Side-chain replacements in a minibinder against VapC

The target is the tRNA(fMet)-specific endonuclease VapC: MNKTYMLDTCICSFIMREQPEAVLKRLEQAVLRGQRIVVSAITYSEMRFGATGPKASPRHVELVDAFCARLDAILPWDRAAVDATTEIKVALRMAGTPIGPNDTAIAGHAIAAGAVLVTNNTREFERVPGLVLEDWVR

The starting binder is: VEEILERLKEVAEKQPGIVAFFFDLLIMILIDNEDKVDFEKVEEALRDFENGKITYFELKREIAQLANFDFSYDDDRRRR

Structure prediction before any mutation:
């Protein structure tokens, strides 16, 4: 089975800004190996909202659209993603280590999809049981 | 001018998956800075890339220089 990488919002931002080069090189390697590159609908929502801000460049919407058009998928926020996210919320609450609500949802979506979450925010996400991470910045 | 932009689009469509976006971005930079850019030099750089003389990252930097474009987030995107 080909590995699936789910990119978090920060990683998408790095790719759209073409920096740092380490992220672009790892992305290229994954694609050349036939690995799937996806984002959660939650990440898509964050990019779309960020592109509508009062200081967003007119080109920013076009950039987000061009980036998203090349993804293998924008994964829908479905029942499996909701259920996995709920389990994570319970686990993190019981451990006393909550993380941000969008980060929790993205983590649950990655688990439900059987994807490796690509992020540079490993301190937050490594608390999530069952989540497989890669940090492409380092 | 239009011939070189179409050539870049052809290169983009040969790239696998989201790697094509790397070239979509270069095209956007060139369109936004069309009046500043020496497209003969863009053609030379693209030819060098296609012939394997330079990498994508070298092509990116050369196009940025030709367009007088600064990836300004490099200054803000240094390790924090």
């Amino acid at each position: 089975m080909n590995k699936t990488y789910m990119l978090d919002t920060c990683i998408c931002s790095f790719i759209m800004r073409e920096q740092p080069e380490a992220v672009l090189k790892r992305l290229e390697q994954a694609v050349l190996r036939g690995q799937r590159i996806v984002v959660s609908a939650i990440t898509y929502s964050e990019m779309r909202f960020g592109a509508t801000g009062p200081k967003a460049s007119p080109r920013h919407v076009e950039l987000v659209d061009a980036f998203c058009a090349r993804l293998d998928a924008i994964l829908p926020w479905d029942r499996a993603a909701v259920d996995a996210t709920t389990e994570i919320k319970v686990a993190l609450r019981m451990a006393g280590t909550p993380i941000g609500p969008n980060d929790t949802a993205i983590a649950g979506h990655a688990i439900a999809a059987g994807a490796v979450l690509v992020t540079n925010n490993t301190r937050e996400f490594e608390r999530v049981p069952g989540l497989v991470l890669e940090d492409w910045v380092r | 001018v239009e011939e070189i932009l179409e050539r870049l689009k052809e290169v983009a469509e040969k790239q696998p998956g989201i790697v094509a976006f790397f070239f979509d971005l270069l095209i956007m930079i060139l369109i936004d800075n069309e009046d500043k850019v020496d497209f003969e030099k863009v053609e030379e750089a693209l030819r060098d890339f296609e012939n394997g003389k330079i990498t994508y990252f070298e092509l990116k930097r050369e196009i940025a220089q030709l367009a007088n474009f600064d990836f300004s987030y490099d200054d803000d995107r240094r390790r924090r």

All structures and binding effects described here are computed, not measured.

The first round makes A20F/L25K/K60N/R77W in the binder. A20 rests against target R70, L25 and K60 meet target E18, and R77 has no steady partner. This variant is flagged as probably looser than the starting design, which is retained. K25 pairs with target E18 and W77 settles near target M16 and H60, but N60 loses contact, the binder shifts, and its E13 parts from target R70. These losses may outweigh the gains.

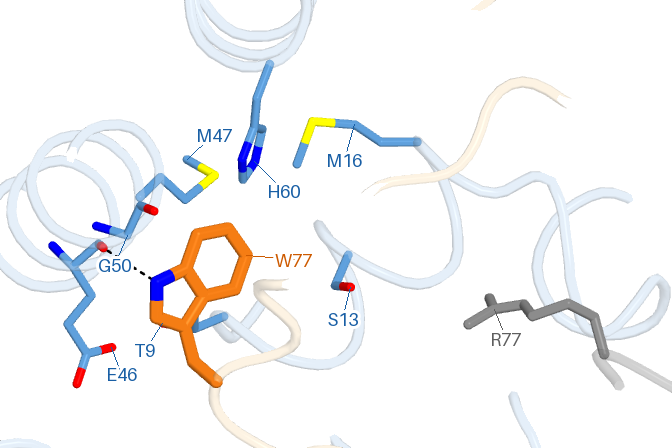
R77W near target M16, M47 and H60, with the old binder laid onto the new pose, the old side chain gray, the new one orange and target residues blue. Throughout, dashed lines are the polar contacts of just the one model drawn; a bond that most other predictions lack is treated as absent in the text.

Next comes V19D/F22Q/D32E/R79Q. V19 touches target E28 and V31, F22 touches target L24 and L27, D32 pairs with target R59, and R79 lies near target R138. The predicted effect on binding is a large reduction, and the set is dropped. No reliable complex emerges, though polar groups plausibly suit the target's leucines and valine poorly.

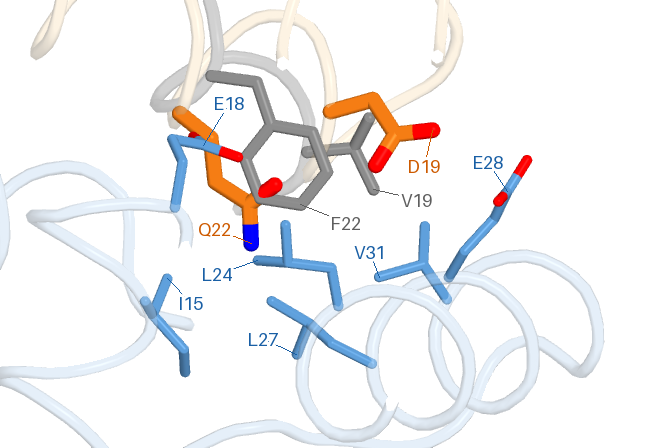
F22Q and V19D with target L24, L27, E28 and V31.

E13F replaces a glutamate that forms a salt bridge with target R70. It is expected to weaken the complex and is not kept. The phenylalanine finds no lasting partner, so the lost charge pair is the likely cost.

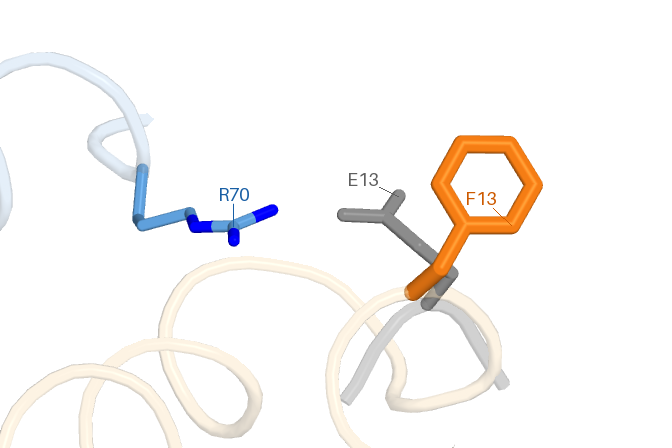
E13F with target R70.

V19W enlarges a helix 2 residue lying against target E28 and V31. It registers as probably tighter and becomes the best design so far. The tryptophan covers target L24, L27 and E28, while binder F22 gains target I15 and E18. The broad ring presumably buries more nonpolar surface.

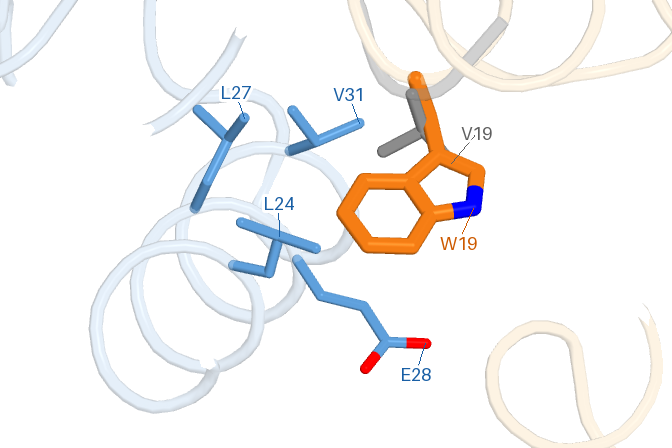
V19W with target L24, L27, E28 and V31.

A20H alters the alanine beside target R70. Judged against the best design so far, its computed effect is a reduction in binding, so alanine stays. The histidine hydrogen-bonds to R70, but binder E13 loses its salt bridge to that arginine, apparently a poor exchange.

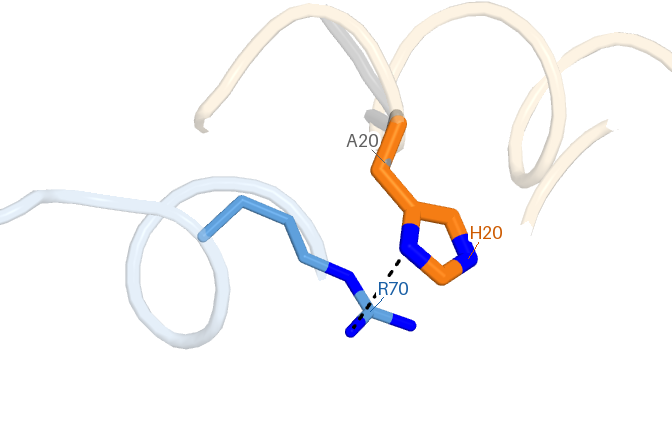
A20H with target R70.

In I18S/F21M/D76K/R78K, I18 contacts target L27, I37, F67, R70 and L71, and F21 contacts target M16, L63, A66, F67 and R70. The tail residues have no steady partners. The set is expected to weaken the complex greatly and is discarded. The binder cannot be placed with confidence, possibly because its hydrophobic core contacts are eroded.

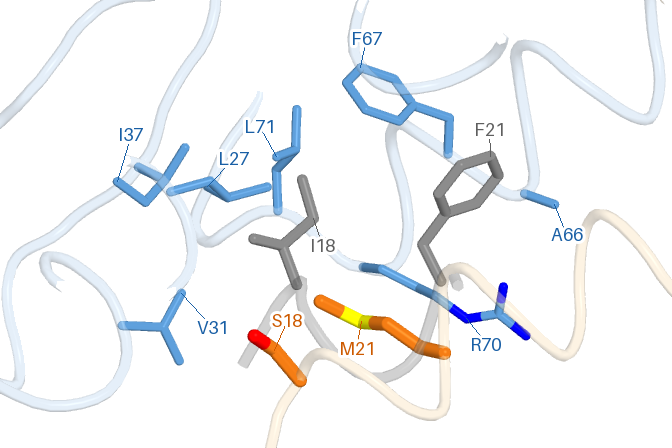
F21M and I18S with target L27, I37, F67 and R70.

E13Y/Y56N/F57H/K60Q changes the glutamate paired with target R70 and part of helix 4, where Y56 and K60 bond to target E18 and F57 leans on target L24 and K25. It is flagged as probably far looser and set aside. Its binding geometry is uncertain, and no single replacement can be blamed.

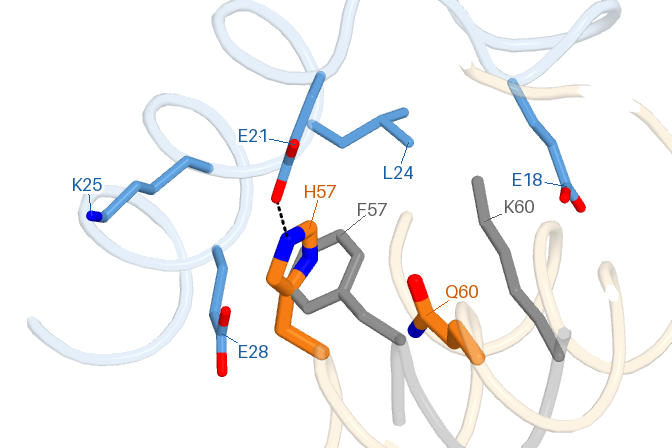
F57H and K60Q with target E18, E21, L24 and K25.

R80Q changes the binder's terminal residue, which has no stable contact. The predicted effect is neutral, and the best design so far stands. Glutamine is equally unengaged, which probably explains the indifference.

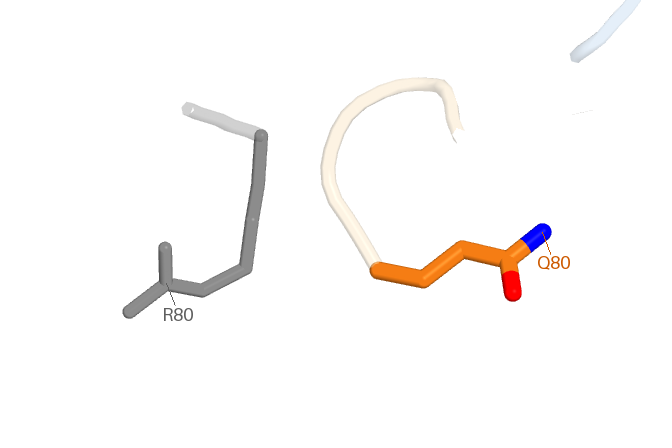
R80Q, with the old binder laid onto the new pose and no target residue near enough to draw.

In P16Y/I18T/M28W/D32T, P16 touches target V31, I18 sits among target L27, I37 and F67, M28 meets target E62, and D32 pairs with target R59. A much weaker complex is expected, and the set is dropped. No dependable pose results. As with I18S, a smaller, polar residue at position 18 is a suspect, though neither is tested alone.

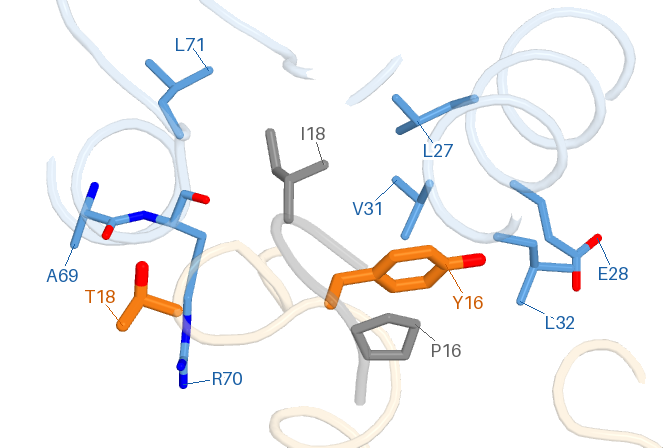
I18T and P16Y, laid onto the earlier design's pose, with target L27, V31, R70 and L71.

K60E/Y73F/R78K/R80M reverses the charge paired with target E18 and alters three loop residues without steady contacts. It is probably indistinguishable from the best design so far and is not adopted. E60 now faces a like charge, and binder Y56 loses its bond to E18, while M80 nestles against target M16, H60 and L63. Gains in the tail may offset the repulsion.

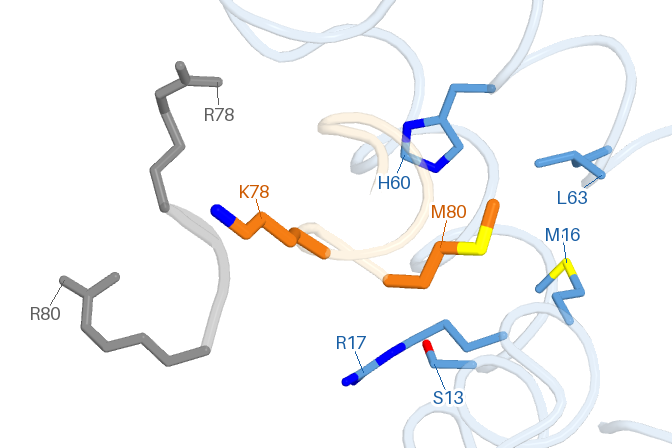
R80M and R78K with target M16, H60 and L63, the old binder laid onto the new pose.

The next round is F21Y/L25V/M28F/R80Q. F21 lies among target M16, L63 and F67, L25 touches target E18, M28 touches target E62, and R80 is free. The modelled effect is an improvement in binding, and all four replacements carry forward. Y21 keeps the ring's contacts and adds a hydrogen bond to the backbone of target M16. F28 spreads over target R59, E62, L63 and A66, whereas V25 only grazes the surface and Q80 stays free. Y21 and F28 are plausible contributors, but their shares cannot be separated.

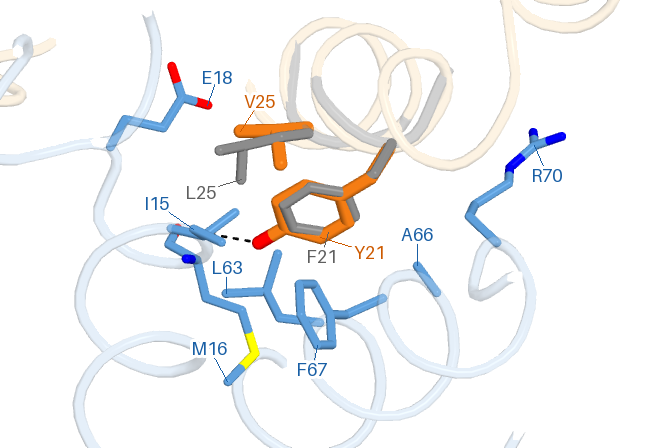
F21Y and L25V with target M16, E18, L63 and F67.

In E6R/W19L/F22R/F71P, E6 has no partner, W19 and F22 cover target L24 and L27, and F71 touches target E18. The set is expected to weaken the complex and is left behind. R22 gives up its packing for a salt bridge with target E28, L19 misses target L24, and P71 disengages. Reduced nonpolar burial is a likely cause.

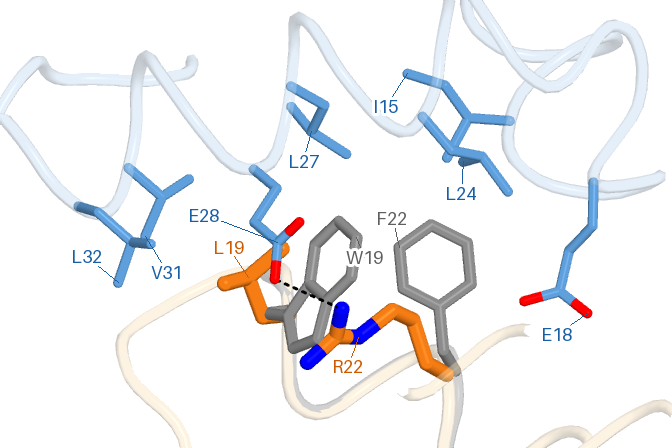
W19L and F22R with target L24, L27, E28 and V31.

Y21W/F22I/Y56F/F57R replaces the tyrosines bonded to target M16 and E18 and the phenylalanines flanking target L24. It is flagged as probably much looser and is not kept. Both hydrogen-bonding hydroxyls disappear, but without a trustworthy structure the cause remains open.

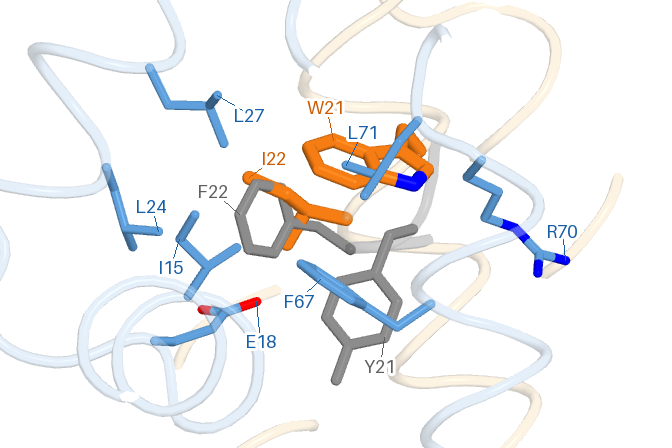
Y21W and F22I with target I15, E18, L24 and F67.

S72T alters a loop serine that brushes target Q19. Its computed effect on binding is neutral, so serine stays. Threonine makes fuller contact with Q19, seemingly too little to matter.

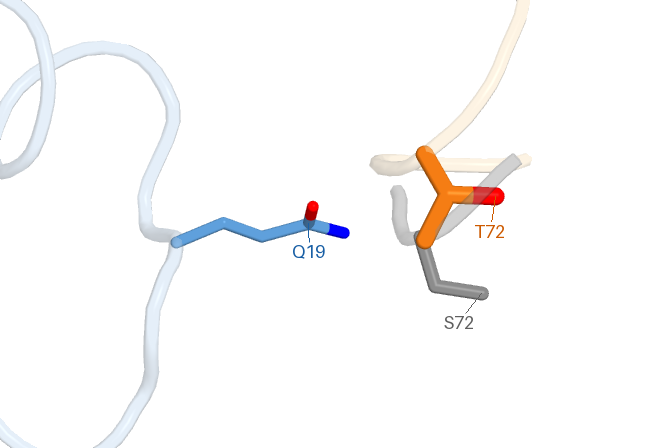
S72T with target Q19.

F28H replaces the ring spanning target R59, E62, L63 and A66. A weaker complex is expected, and phenylalanine is retained. Histidine keeps only E62, suggesting that this surface favors a larger, less polar ring.

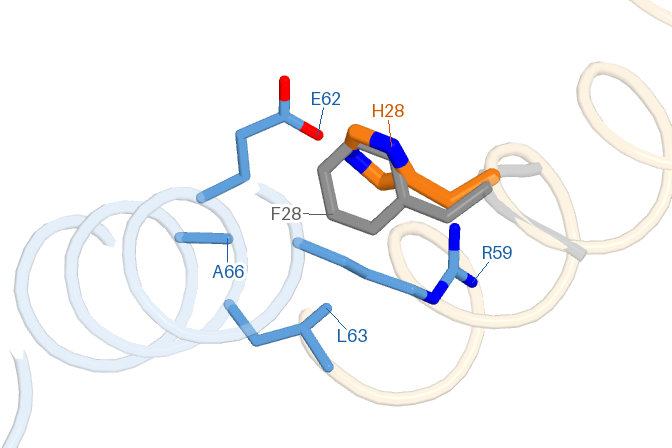
F28H with target R59, E62, L63 and A66.

In F22L/V25K/K60R/R77F, F22 touches target I15, E18, L24 and L27, V25 skims target E18 and L63, K60 pairs with target E18, and R77 is unengaged. The variant registers as probably tighter and becomes the best design so far. L22 keeps only target E18, but binder K25 hydrogen-bonds to the backbone of target M16, and R60 forms salt bridges with target E18 and E21. F77 lies against target M16, R17, H60 and L63, while binder D76 bonds to target S57 and H60. An anchored tail and a wider polar network may together explain the gain. Lysine at binder position 25 also appears in the first round, so its surroundings seem to matter.

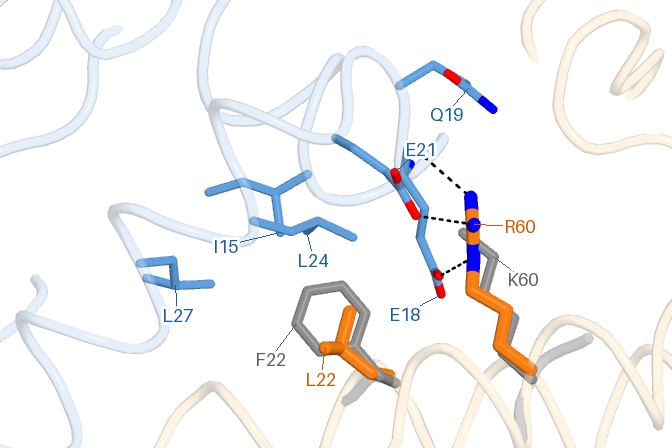
F22L and K60R with target E18, E21, L24 and L27.

In I31E/F57E/F71N/D76W, I31 just reaches target R59, F57 covers target E21, L24 and K25, F71 meets target E18 and Q19, and D76 bonds to target S57 and H60. The predicted effect is a large reduction in binding, and the set is rejected. E31 pairs with target R59 and W76 finds target G50, A51, H60 and V64, but E57 approaches the like charge of target E28 and N71 loses contact. The binder shifts, separating its E13 from target R70. Repulsion and lost aromatic packing probably contribute.

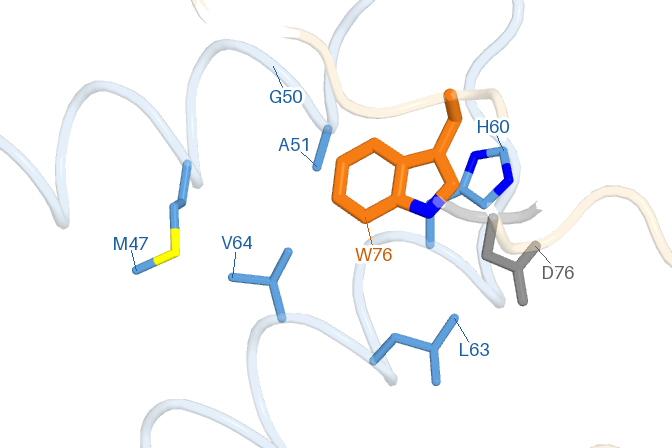
D76W with target G50, A51, H60 and V64, the old binder laid onto the new pose.

The best design overall, predicted to bind far better than the start, carries V19W/F21Y/F22L/L25K/M28F/K60R/R77F/R80Q: VEEILERLKEVAEKQPGIWAYLFDKLIFILIDNEDKVDFEKVEEALRDFENGKITYFELRREIAQLANFDFSYDDDFRRQ

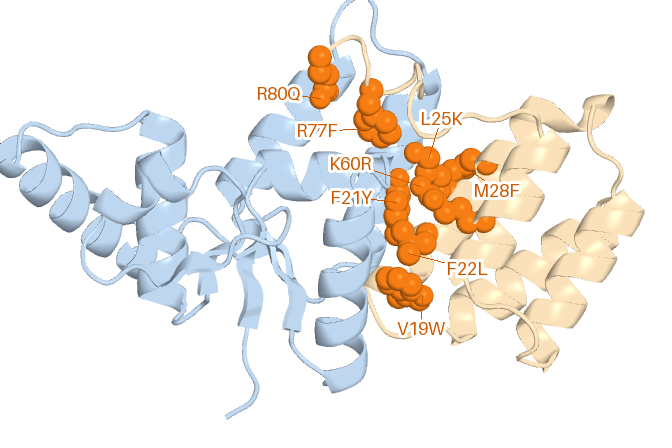
The whole final complex, with the target pale blue, the binder pale orange and side chains that differ from the start as orange spheres.

The predictions favor a largely hydrophobic face on binder helix 2: isoleucine at 18 against target L27, I37 and F67, tryptophan at 19 over target L27 and E28, tyrosine at 21 reaching the backbone of target M16, a nonpolar residue at 22, and phenylalanine at 28 beside target E62 and L63. Around it they favor complementary charges, with binder E13 and D24 at target R70, D32 at target R59, and R60 at target E18 and E21. Binder K25, Y56 and D76 add hydrogen bonds, while F57, F71 and F77 extend the packing. Single replacements support the choices at 13, 19, 20 and 28; the others rest on grouped replacements or modelled contacts.

The predictions disfavor bulk at binder position 20, polar residues at 18, 22 or 57, and changes that separate binder E13 from target R70. They also suggest caution with tryptophan at 76 or 77, since both variants carrying it gain local contacts yet shift the binder and are expected to bind more weakly.